The target was alanine–tRNA ligase from an Actinomycetes bacterium, possibly just one domain of it: MKAKGRNRPEIPVVMFGTLIADGKVSAIATANEKAIELGVGANLMLQAALAFLDGRGGGKPDMAQGGGSNVNGVDDAIAAVKALIATKAAN

The starting binder was a 116-residue nanobody, numbered here sequentially rather than by an antibody scheme: QVQLQESGGGLVQAGGSLRLSCAASGNTSSIFANGWYRQAPGKEREFVAGIVDDYTRAADSVKGRFTISRDNAKNTVYLQMNSLKPEDTAVYYCAAPSIDSNSSYWGQGTQVTVSS

Computed backbone of the complex, before any changes:
Amino acid sequence: MKAKGRNRPEIPVVMFGTLIADGKVSAIATANEKAIELGVGANLMLQAALAFLDGRGGGKPDMAQGGGSNVNGVDDAIAAVKALIATKAAN
Amino acid sequence: QVQLQESGGGLVQAGGSLRLSCAASGNTSSIFANGWYRQAPGKEREFVAGIVDDYTRAADSVKGRFTISRDNAKNTVYLQMNSLKPEDTAVYYCAAPSIDSNSSYWGQGTQVTVSS
Repeated sequence: MKAKGRNRPEIPVVMFGTLIADGKVSAIATANEKAIELGVGANLMLQAALAFLDGRGGGKPDMAQGGGSNVNGVDDAIAAVKALIATKAAN
Repeated sequence: QVQLQESGGGLVQAGGSLRLSCAASGNTSSIFANGWYRQAPGKEREFVAGIVDDYTRAADSVKGRFTISRDNAKNTVYLQMNSLKPEDTAVYYCAAPSIDSNSSYWGQGTQVTVSS
């Protein structure tokens, strides 16, 4: 399915989430076409988070996932993603 | 491909300072975020500090003493380590998650030894 503007075509939309289980962190990111046009891709959000998670992962601008072993870094990872979004939205 | 190379380690007295450098070479346009990790003998690798653009954070154990920074013109990440303690003794590694693969780039490490 490749419909543009499915939800709010003029609004960038991203999602970033984490799950801690069994001493490990899983992370997933998504971005719609408008967010990608502004430079906020899911793969970049994931890369920002992984720096704090001792982790690895990858994906495409619309969806990326990964995980890491530094569960204590989750709050910092989320804050780093928010900072990335704020930087890209200011342009 | 990206290669990371740490430098600046050495032997220092407790209370002293060191600055570590992590120089990146190769296709560095794929590098967006960096972290410093350390591993002491017999211990698991642990997070020290990370940087994404201007956002930085250090682990609680080094907060207020260690500062991460980046010079994008030189493709180099720094770790300024002040008020060093013997428990900071470790091999320090620079890492960068890759957006093109399911892995991260790591340097070979630089030894920091803090004597009492």

The site spanned a helical stretch of the target from Asn43 to Leu53, another from Asp76 to Thr87, and Asp54 with the glycine-rich strand from Gly55 to Gly59. The nanobody's CDR1 lay against the first helix, CDR2 reached across to the second, and CDR3 ran between the first helix and the strand. The framework joined in too: its Tyr37 and Arg45 engaged the target's Asp54, and its Phe47 rested on the target's Phe52.

All structures and effects on binding described here came from computational prediction, not from laboratory measurement. Each trial made one mutation in the baseline, the best design up to that point.

## Trial 1: D53W

Asp53, in the binder's CDR2, only grazed the target's Leu84 and Thr87. For the D53W variant, predicted affinity declined sharply. The tryptophan did pack against both residues, so the contacts alone did not explain the loss. Perhaps the loop tolerated its bulk poorly or needed the aspartate's polarity.

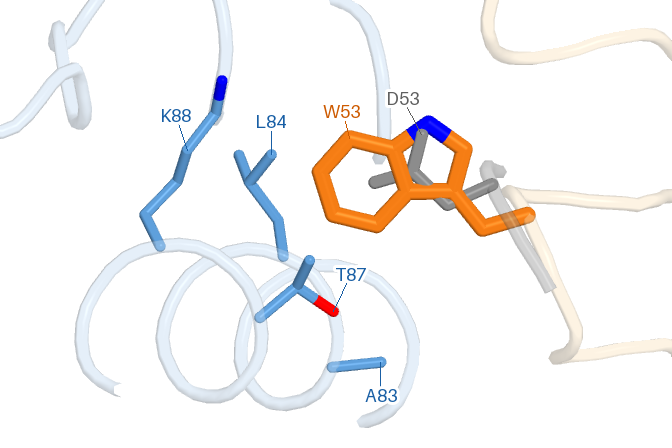
D53W near the target's Leu84 and Thr87, with the old side chain gray, the new one orange and target residues blue. Only one of the repeated predictions is pictured each time, with dashes for its possible hydrogen bonds; the text goes by what most predictions agree on, which may be fewer bonds.

## Trial 2: A33S

Ala33 in CDR1 sat against the target's Gln47. It seemed from the prediction that A33S left affinity lower. The serine hydrogen-bonded to the backbone of Gln47, but a hydroxyl must shed water to enter an interface, and the new bond may not have repaid that cost.

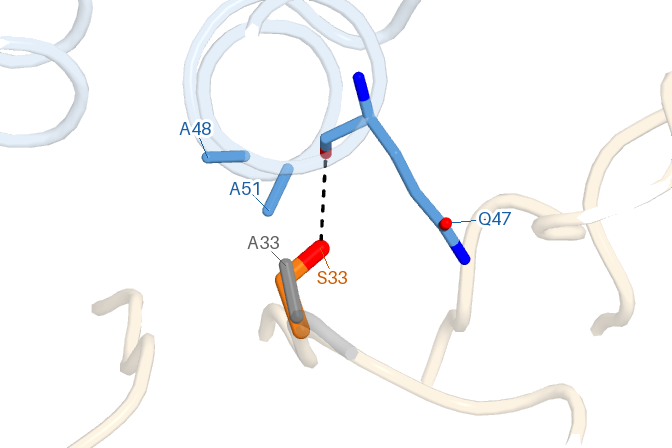
A33S with the target's Gln47, Ala48 and Ala51.

## Trial 3: Y55L

Tyr55 in CDR2 lay across the target's Phe52, Ala79, Ala80 and Ala83. After Y55L, the binder showed a large loss in predicted affinity, and the complex could no longer be modelled with confidence. Alanines leave a helix face shallow and open, and a broad ring probably covered it in a way that leucine could not.

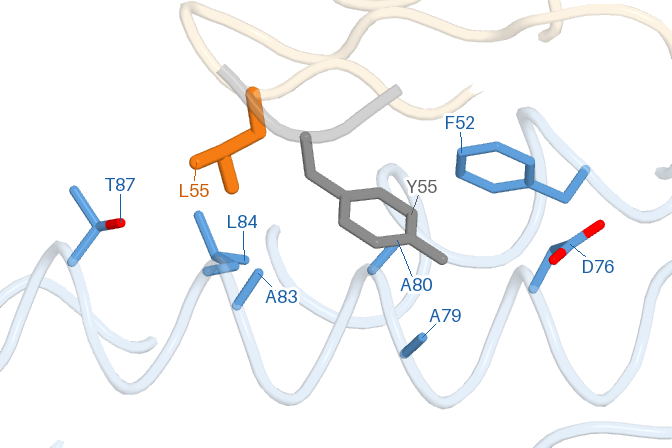
Y55L with the target's Phe52 and helix residues including Ala79, Ala80 and Ala83.

## Trial 4: S98F

Ser98 in CDR3 made only glancing contact with the target's Gln47 and Gly57. Given S98F, the binder was expected to bind worse. The phenylalanine merely brushed Gly57, so it apparently added a large hydrophobic group with nothing to bury it against.

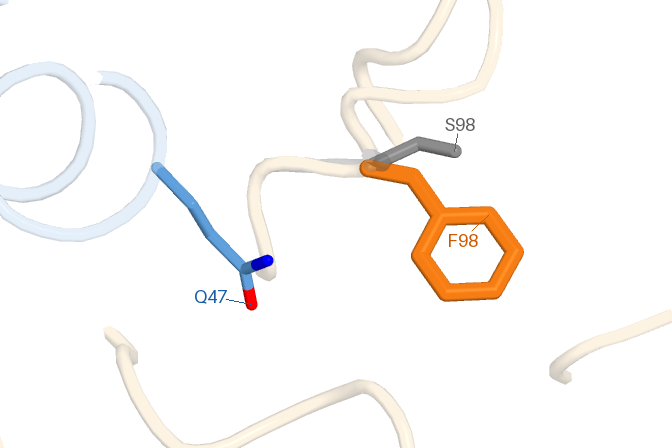
S98F beside the target's Gln47.

## Trial 5: N102T

Asn102 in CDR3 rested on the target's Gly57 and made a hydrogen bond through its backbone to the target's Arg56. The N102T variant was computed to be a looser binder than the baseline. Threonine kept the Gly57 contact but lost the bond, possibly because its β-branched side chain favored a different backbone conformation.

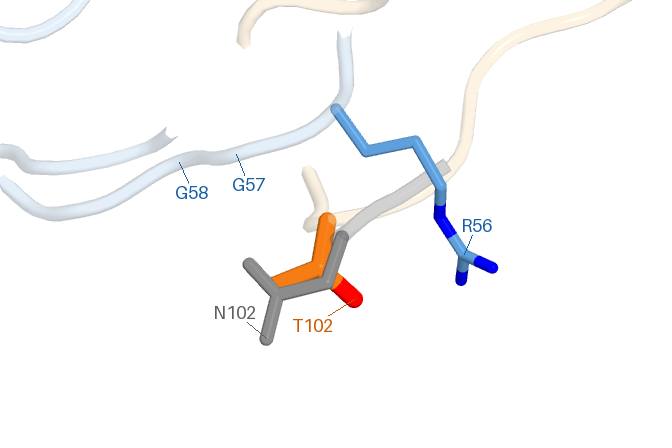
N102T with the target's Arg56, Gly57 and Gly58.

## Trial 6: R57F

Arg57 in the binder's CDR2 lay against the target's Asp76 and formed a salt bridge with it. With R57F, predicted affinity fell steeply. No reliable binding arrangement emerged, which suggested that a neutral ring was a poor substitute for a flexible, positive side chain beside that carboxylate.

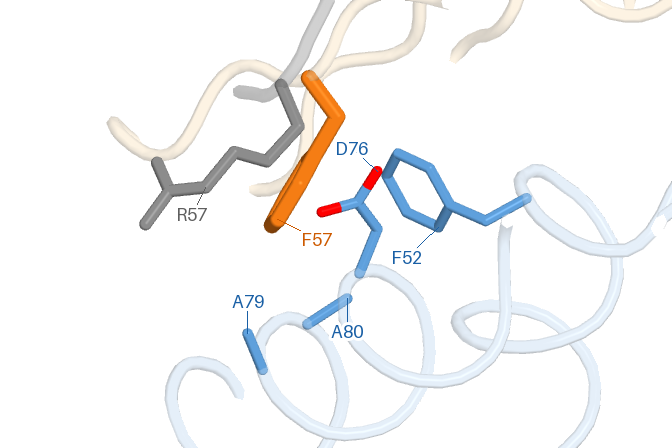
R57F with the target's Asp76, Phe52, Ala79 and Ala80.

## Trial 7: I51V

Ile51 in CDR2 had only marginal contact with the target's Phe52. I51V appeared to leave modelled affinity about where it was. Valine grazed Phe52 in the same way, so the deleted carbon had probably contributed little. With no clear gain, the baseline kept isoleucine.

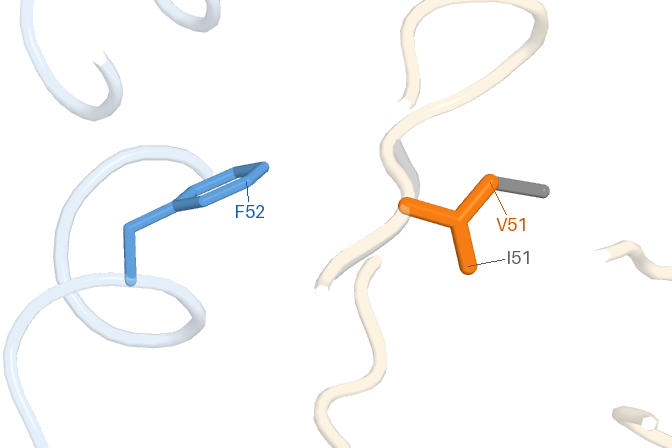
I51V beside the target's Phe52.

## Trial 8: P97R

Pro97 in CDR3 packed against the target's Gln47, Leu50 and Ala51. After P97R, the prediction showed a large loss in affinity relative to the baseline.

The arginine hydrogen-bonded to Gln47 and the Gly55 backbone while still touching Leu50 and Ala51. Elsewhere, the binder's Asn102 gained a main-chain bond with the target's Gly57, and its Arg57 reached Phe52. Its Ile99, however, left Gln47, and its Ser104 lost a bond to Gly55. One plausible cost was placing a charge on a largely nonpolar patch, close to the target's own Arg56.

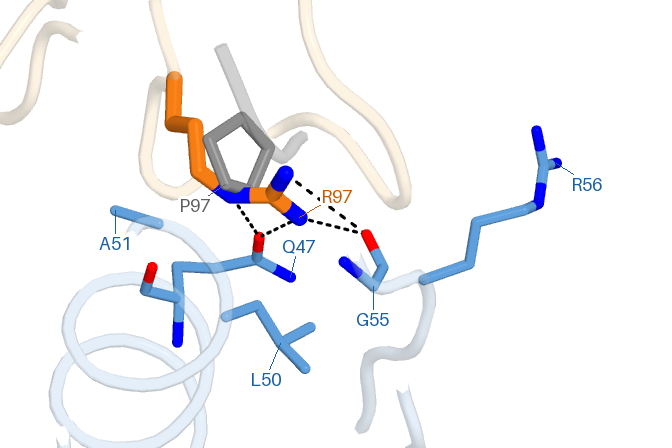
P97R with the target's Gln47, Leu50, Ala51, Gly55 and Arg56.

## Trial 9: N34S

Asn34 in CDR1 scarcely reached the target's Ala51. Once given N34S, the binder was predicted to bind less well. Serine made the same faint contact, so the interface offered no explanation. The asparagine may have helped support the nanobody's own structure.

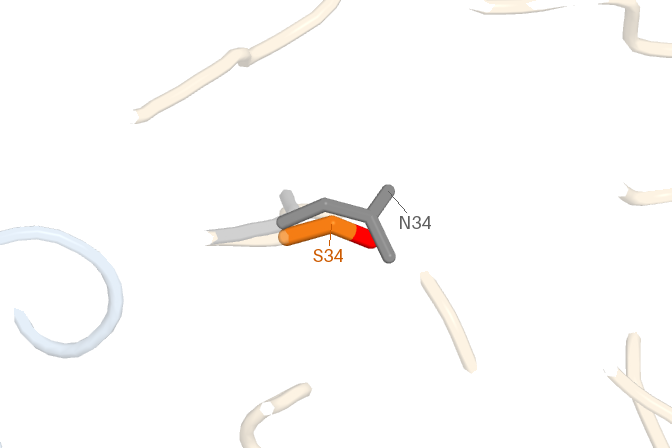
N34S, with no target residue close enough to be drawn.

## Trial 10: Y55T

This mutation put threonine in place of the CDR2 tyrosine that covered the target's Phe52, Ala79, Ala80 and Ala83. Y55T came out as a far looser binder in the prediction. As with leucine, the model found no dependable placement. Since both an aliphatic side chain and a small hydroxyl-bearing one fell short, the ring's size and flatness were likely what mattered.

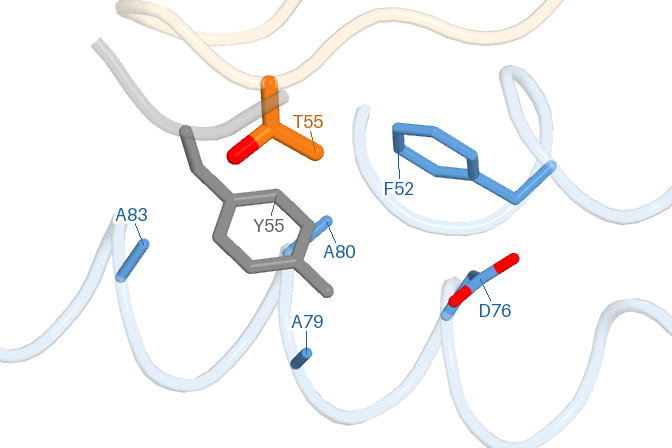
Y55T with the target's Phe52, Asp76, Ala79, Ala80 and Ala83.

## Trial 11: S101R

Ser101 in CDR3 had no consistent contact with the target. For the S101R variant, computed affinity held roughly steady. The arginine only skimmed the target's Gly57 and Gly58 and presumably stayed mostly in solvent. It was not carried forward.

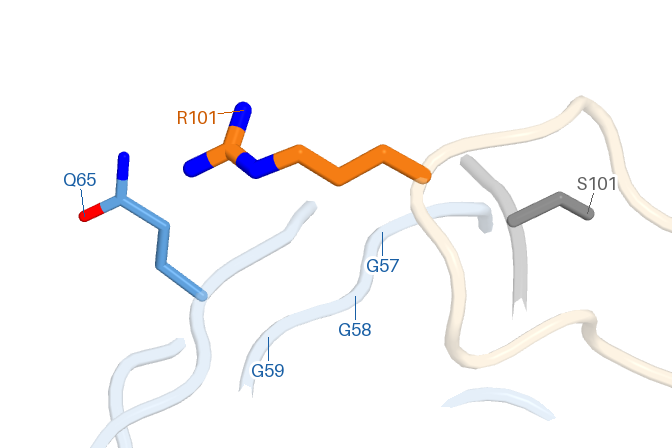
S101R near the target's Gly57, Gly58, Gly59 and Gln65.

## Trial 12: R57K

Here lysine replaced the CDR2 arginine that paired with the target's Asp76. R57K seemed to leave predicted affinity essentially unchanged. Lysine still lay against Asp76, though without a defined salt bridge, so a flexible positive side chain nearby may have been sufficient. The baseline retained arginine.

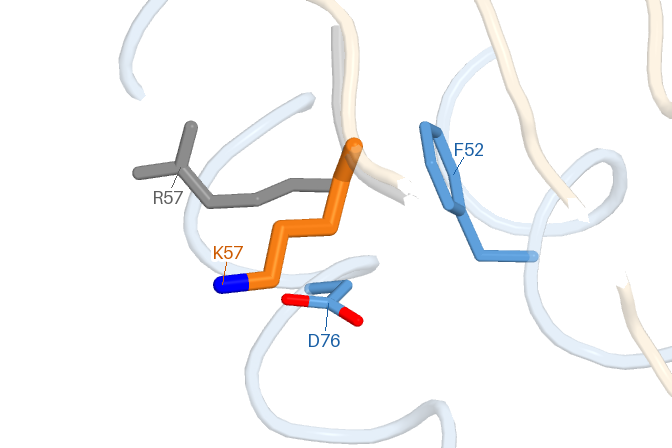
R57K with the target's Phe52 and Asp76.

## Trial 13: R57W

The same arginine, salt-bridged to the target's Asp76, was next changed to tryptophan. After R57W, the binder showed a severe drop in computed affinity, and its placement on the target became uncertain. Both aromatics had now fared badly where lysine was tolerated, which pointed to a need for charge, flexibility or both.

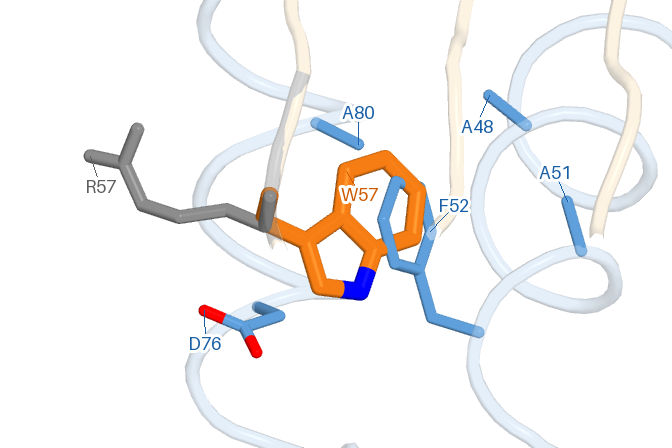
R57W laid onto the earlier design's pose, with the target's Ala48, Ala51, Phe52, Asp76 and Ala80.

## Trial 14: V52A

Val52 in the binder's CDR2 packed against the target's Ala48 and Phe52. Given V52A, the binder was expected to bind better, and this variant became the baseline. Alanine kept the Ala48 contact and gave up the one with Phe52. Less contact was not in itself an explanation, but the branched valine may have crowded this spot, with a methyl group allowing a more comfortable fit.

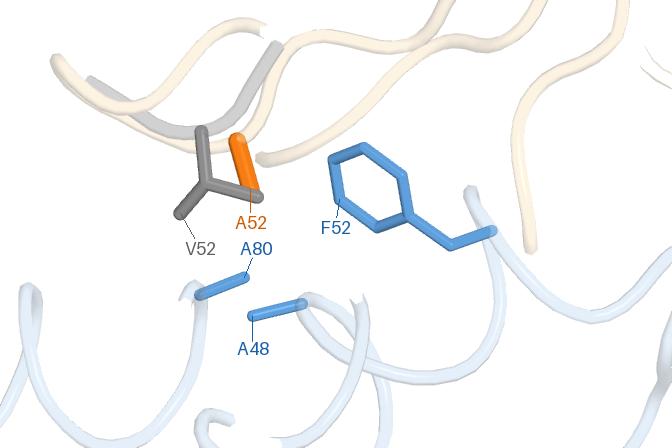
V52A with the target's Ala48, Phe52 and Ala80.

## Trial 15: P97W

In the V52A baseline, the binder's Pro97 touched the target's Leu50 and Ala51, and its backbone hydrogen-bonded to Gln47. Adding P97W gave a binder computed to be tighter, and the mutation was kept.

Tryptophan packed on all of those residues and hydrogen-bonded to the backbone of the target's Gly55. The binder's Asn102 gained a main-chain bond with Gly57, while its Ser30 and Ser104 lost their bonds to Gln47 and Gly55, respectively. Arginine at 97 had also reached Gly55 and brought the Asn102 bond, so those bonds alone could not account for the gain. More likely the indole suited the site by offering a donor on a broad, uncharged surface, although the two were tried on different baselines.

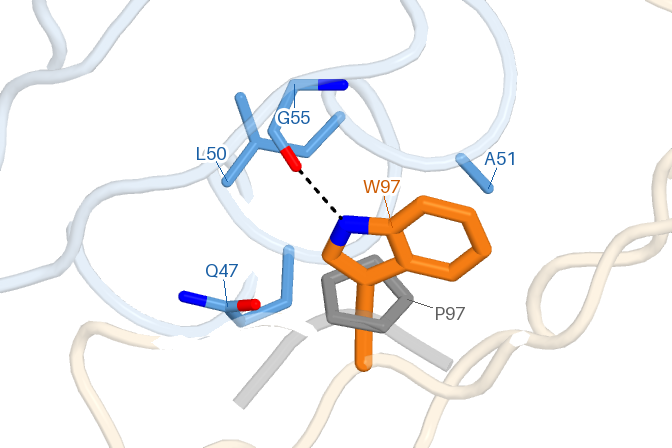
P97W with the target's Gln47, Leu50, Ala51 and Gly55.

## Trial 16: N34P

In the baseline carrying V52A and P97W, Asn34 of CDR1 still only grazed the target's Ala51. For the N34P variant, predicted affinity declined heavily, and no trustworthy complex was obtained. Proline removes a backbone NH and restricts the chain, so it may have distorted the base of CDR1. Together with the serine result, this suggested a structural role for the asparagine.

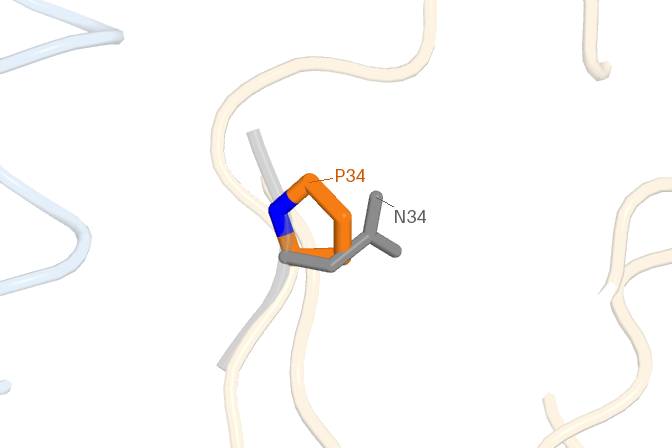
N34P laid onto the earlier design's pose, with no target residue near enough to be drawn.

## Trial 17: F32I

Phe32 in CDR1 lay against the target's Leu44, Gln47, Ala48 and Leu84. F32I appeared to leave predicted affinity higher, and it joined the baseline.

Isoleucine held on to the first helix but no longer reached Leu84. Meanwhile the binder's Asp53 gained a hydrogen bond to the target's Thr87, and its Trp106 lost contact with the target's Asp54. The smaller side chain may have fitted the first helix better and let CDR2 settle against the second.

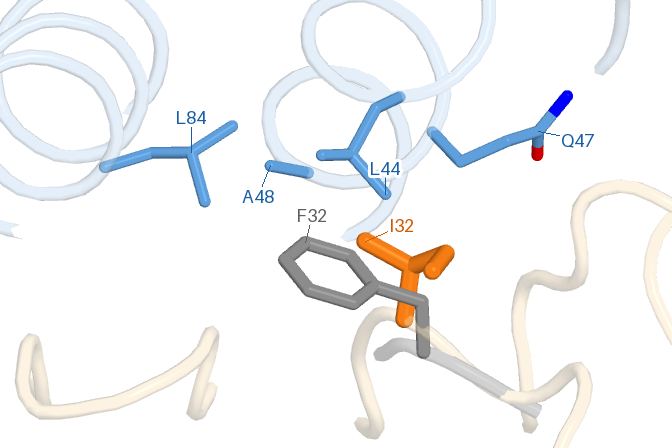
F32I with the target's Leu44, Gln47, Ala48 and Leu84.

## The final design

The best design carried V52A, P97W and F32I, had a confidently modelled interface, and was predicted to bind far better than the starting nanobody: QVQLQESGGGLVQAGGSLRLSCAASGNTSSIIANGWYRQAPGKEREFVAGIADDYTRAADSVKGRFTISRDNAKNTVYLQMNSLKPEDTAVYYCAAWSIDSNSSYWGQGTQVTVSS

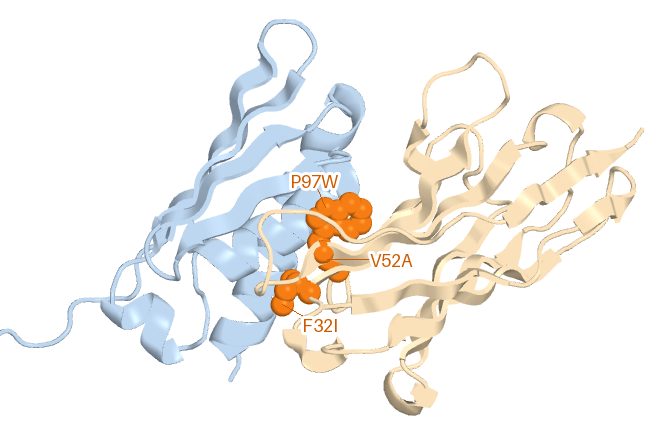
The whole final complex, with the target pale blue, the binder pale orange and the side chains that differ from the start as orange spheres.

## What this target wants

Along the target's first helix, the predictions favored carefully sized hydrophobic side chains: isoleucine at binder position 32 against Leu44, Gln47 and Ala48, alanine at 52 against Ala48, and tryptophan at 97 spanning Gln47, Leu50 and Ala51 while bonding to Gly55.

On the second helix, they favored tyrosine at binder position 55, which covered Phe52 and the alanine-rich face and, in the final design, hydrogen-bonded to Asp76. Position 57 called for arginine or lysine beside Asp76, and aspartate at 53 supplied a bond to Thr87. At the strand, asparagine at binder position 102 was preferred to threonine and ended up paired with the Gly57 backbone. The binder's Tyr37, Arg45, Phe47 and Ile99 also carried the interface but were never varied.

The predictions argued against shrinking the binder's Tyr55, putting aromatics at 53, 57 or 98, introducing arginine at 97 or serine at 33, and replacing Asn34 despite its faint contact. Overall, they favored a matched fit over simply adding contacts, with a smaller side chain at 32 and 52 and a larger one at 97.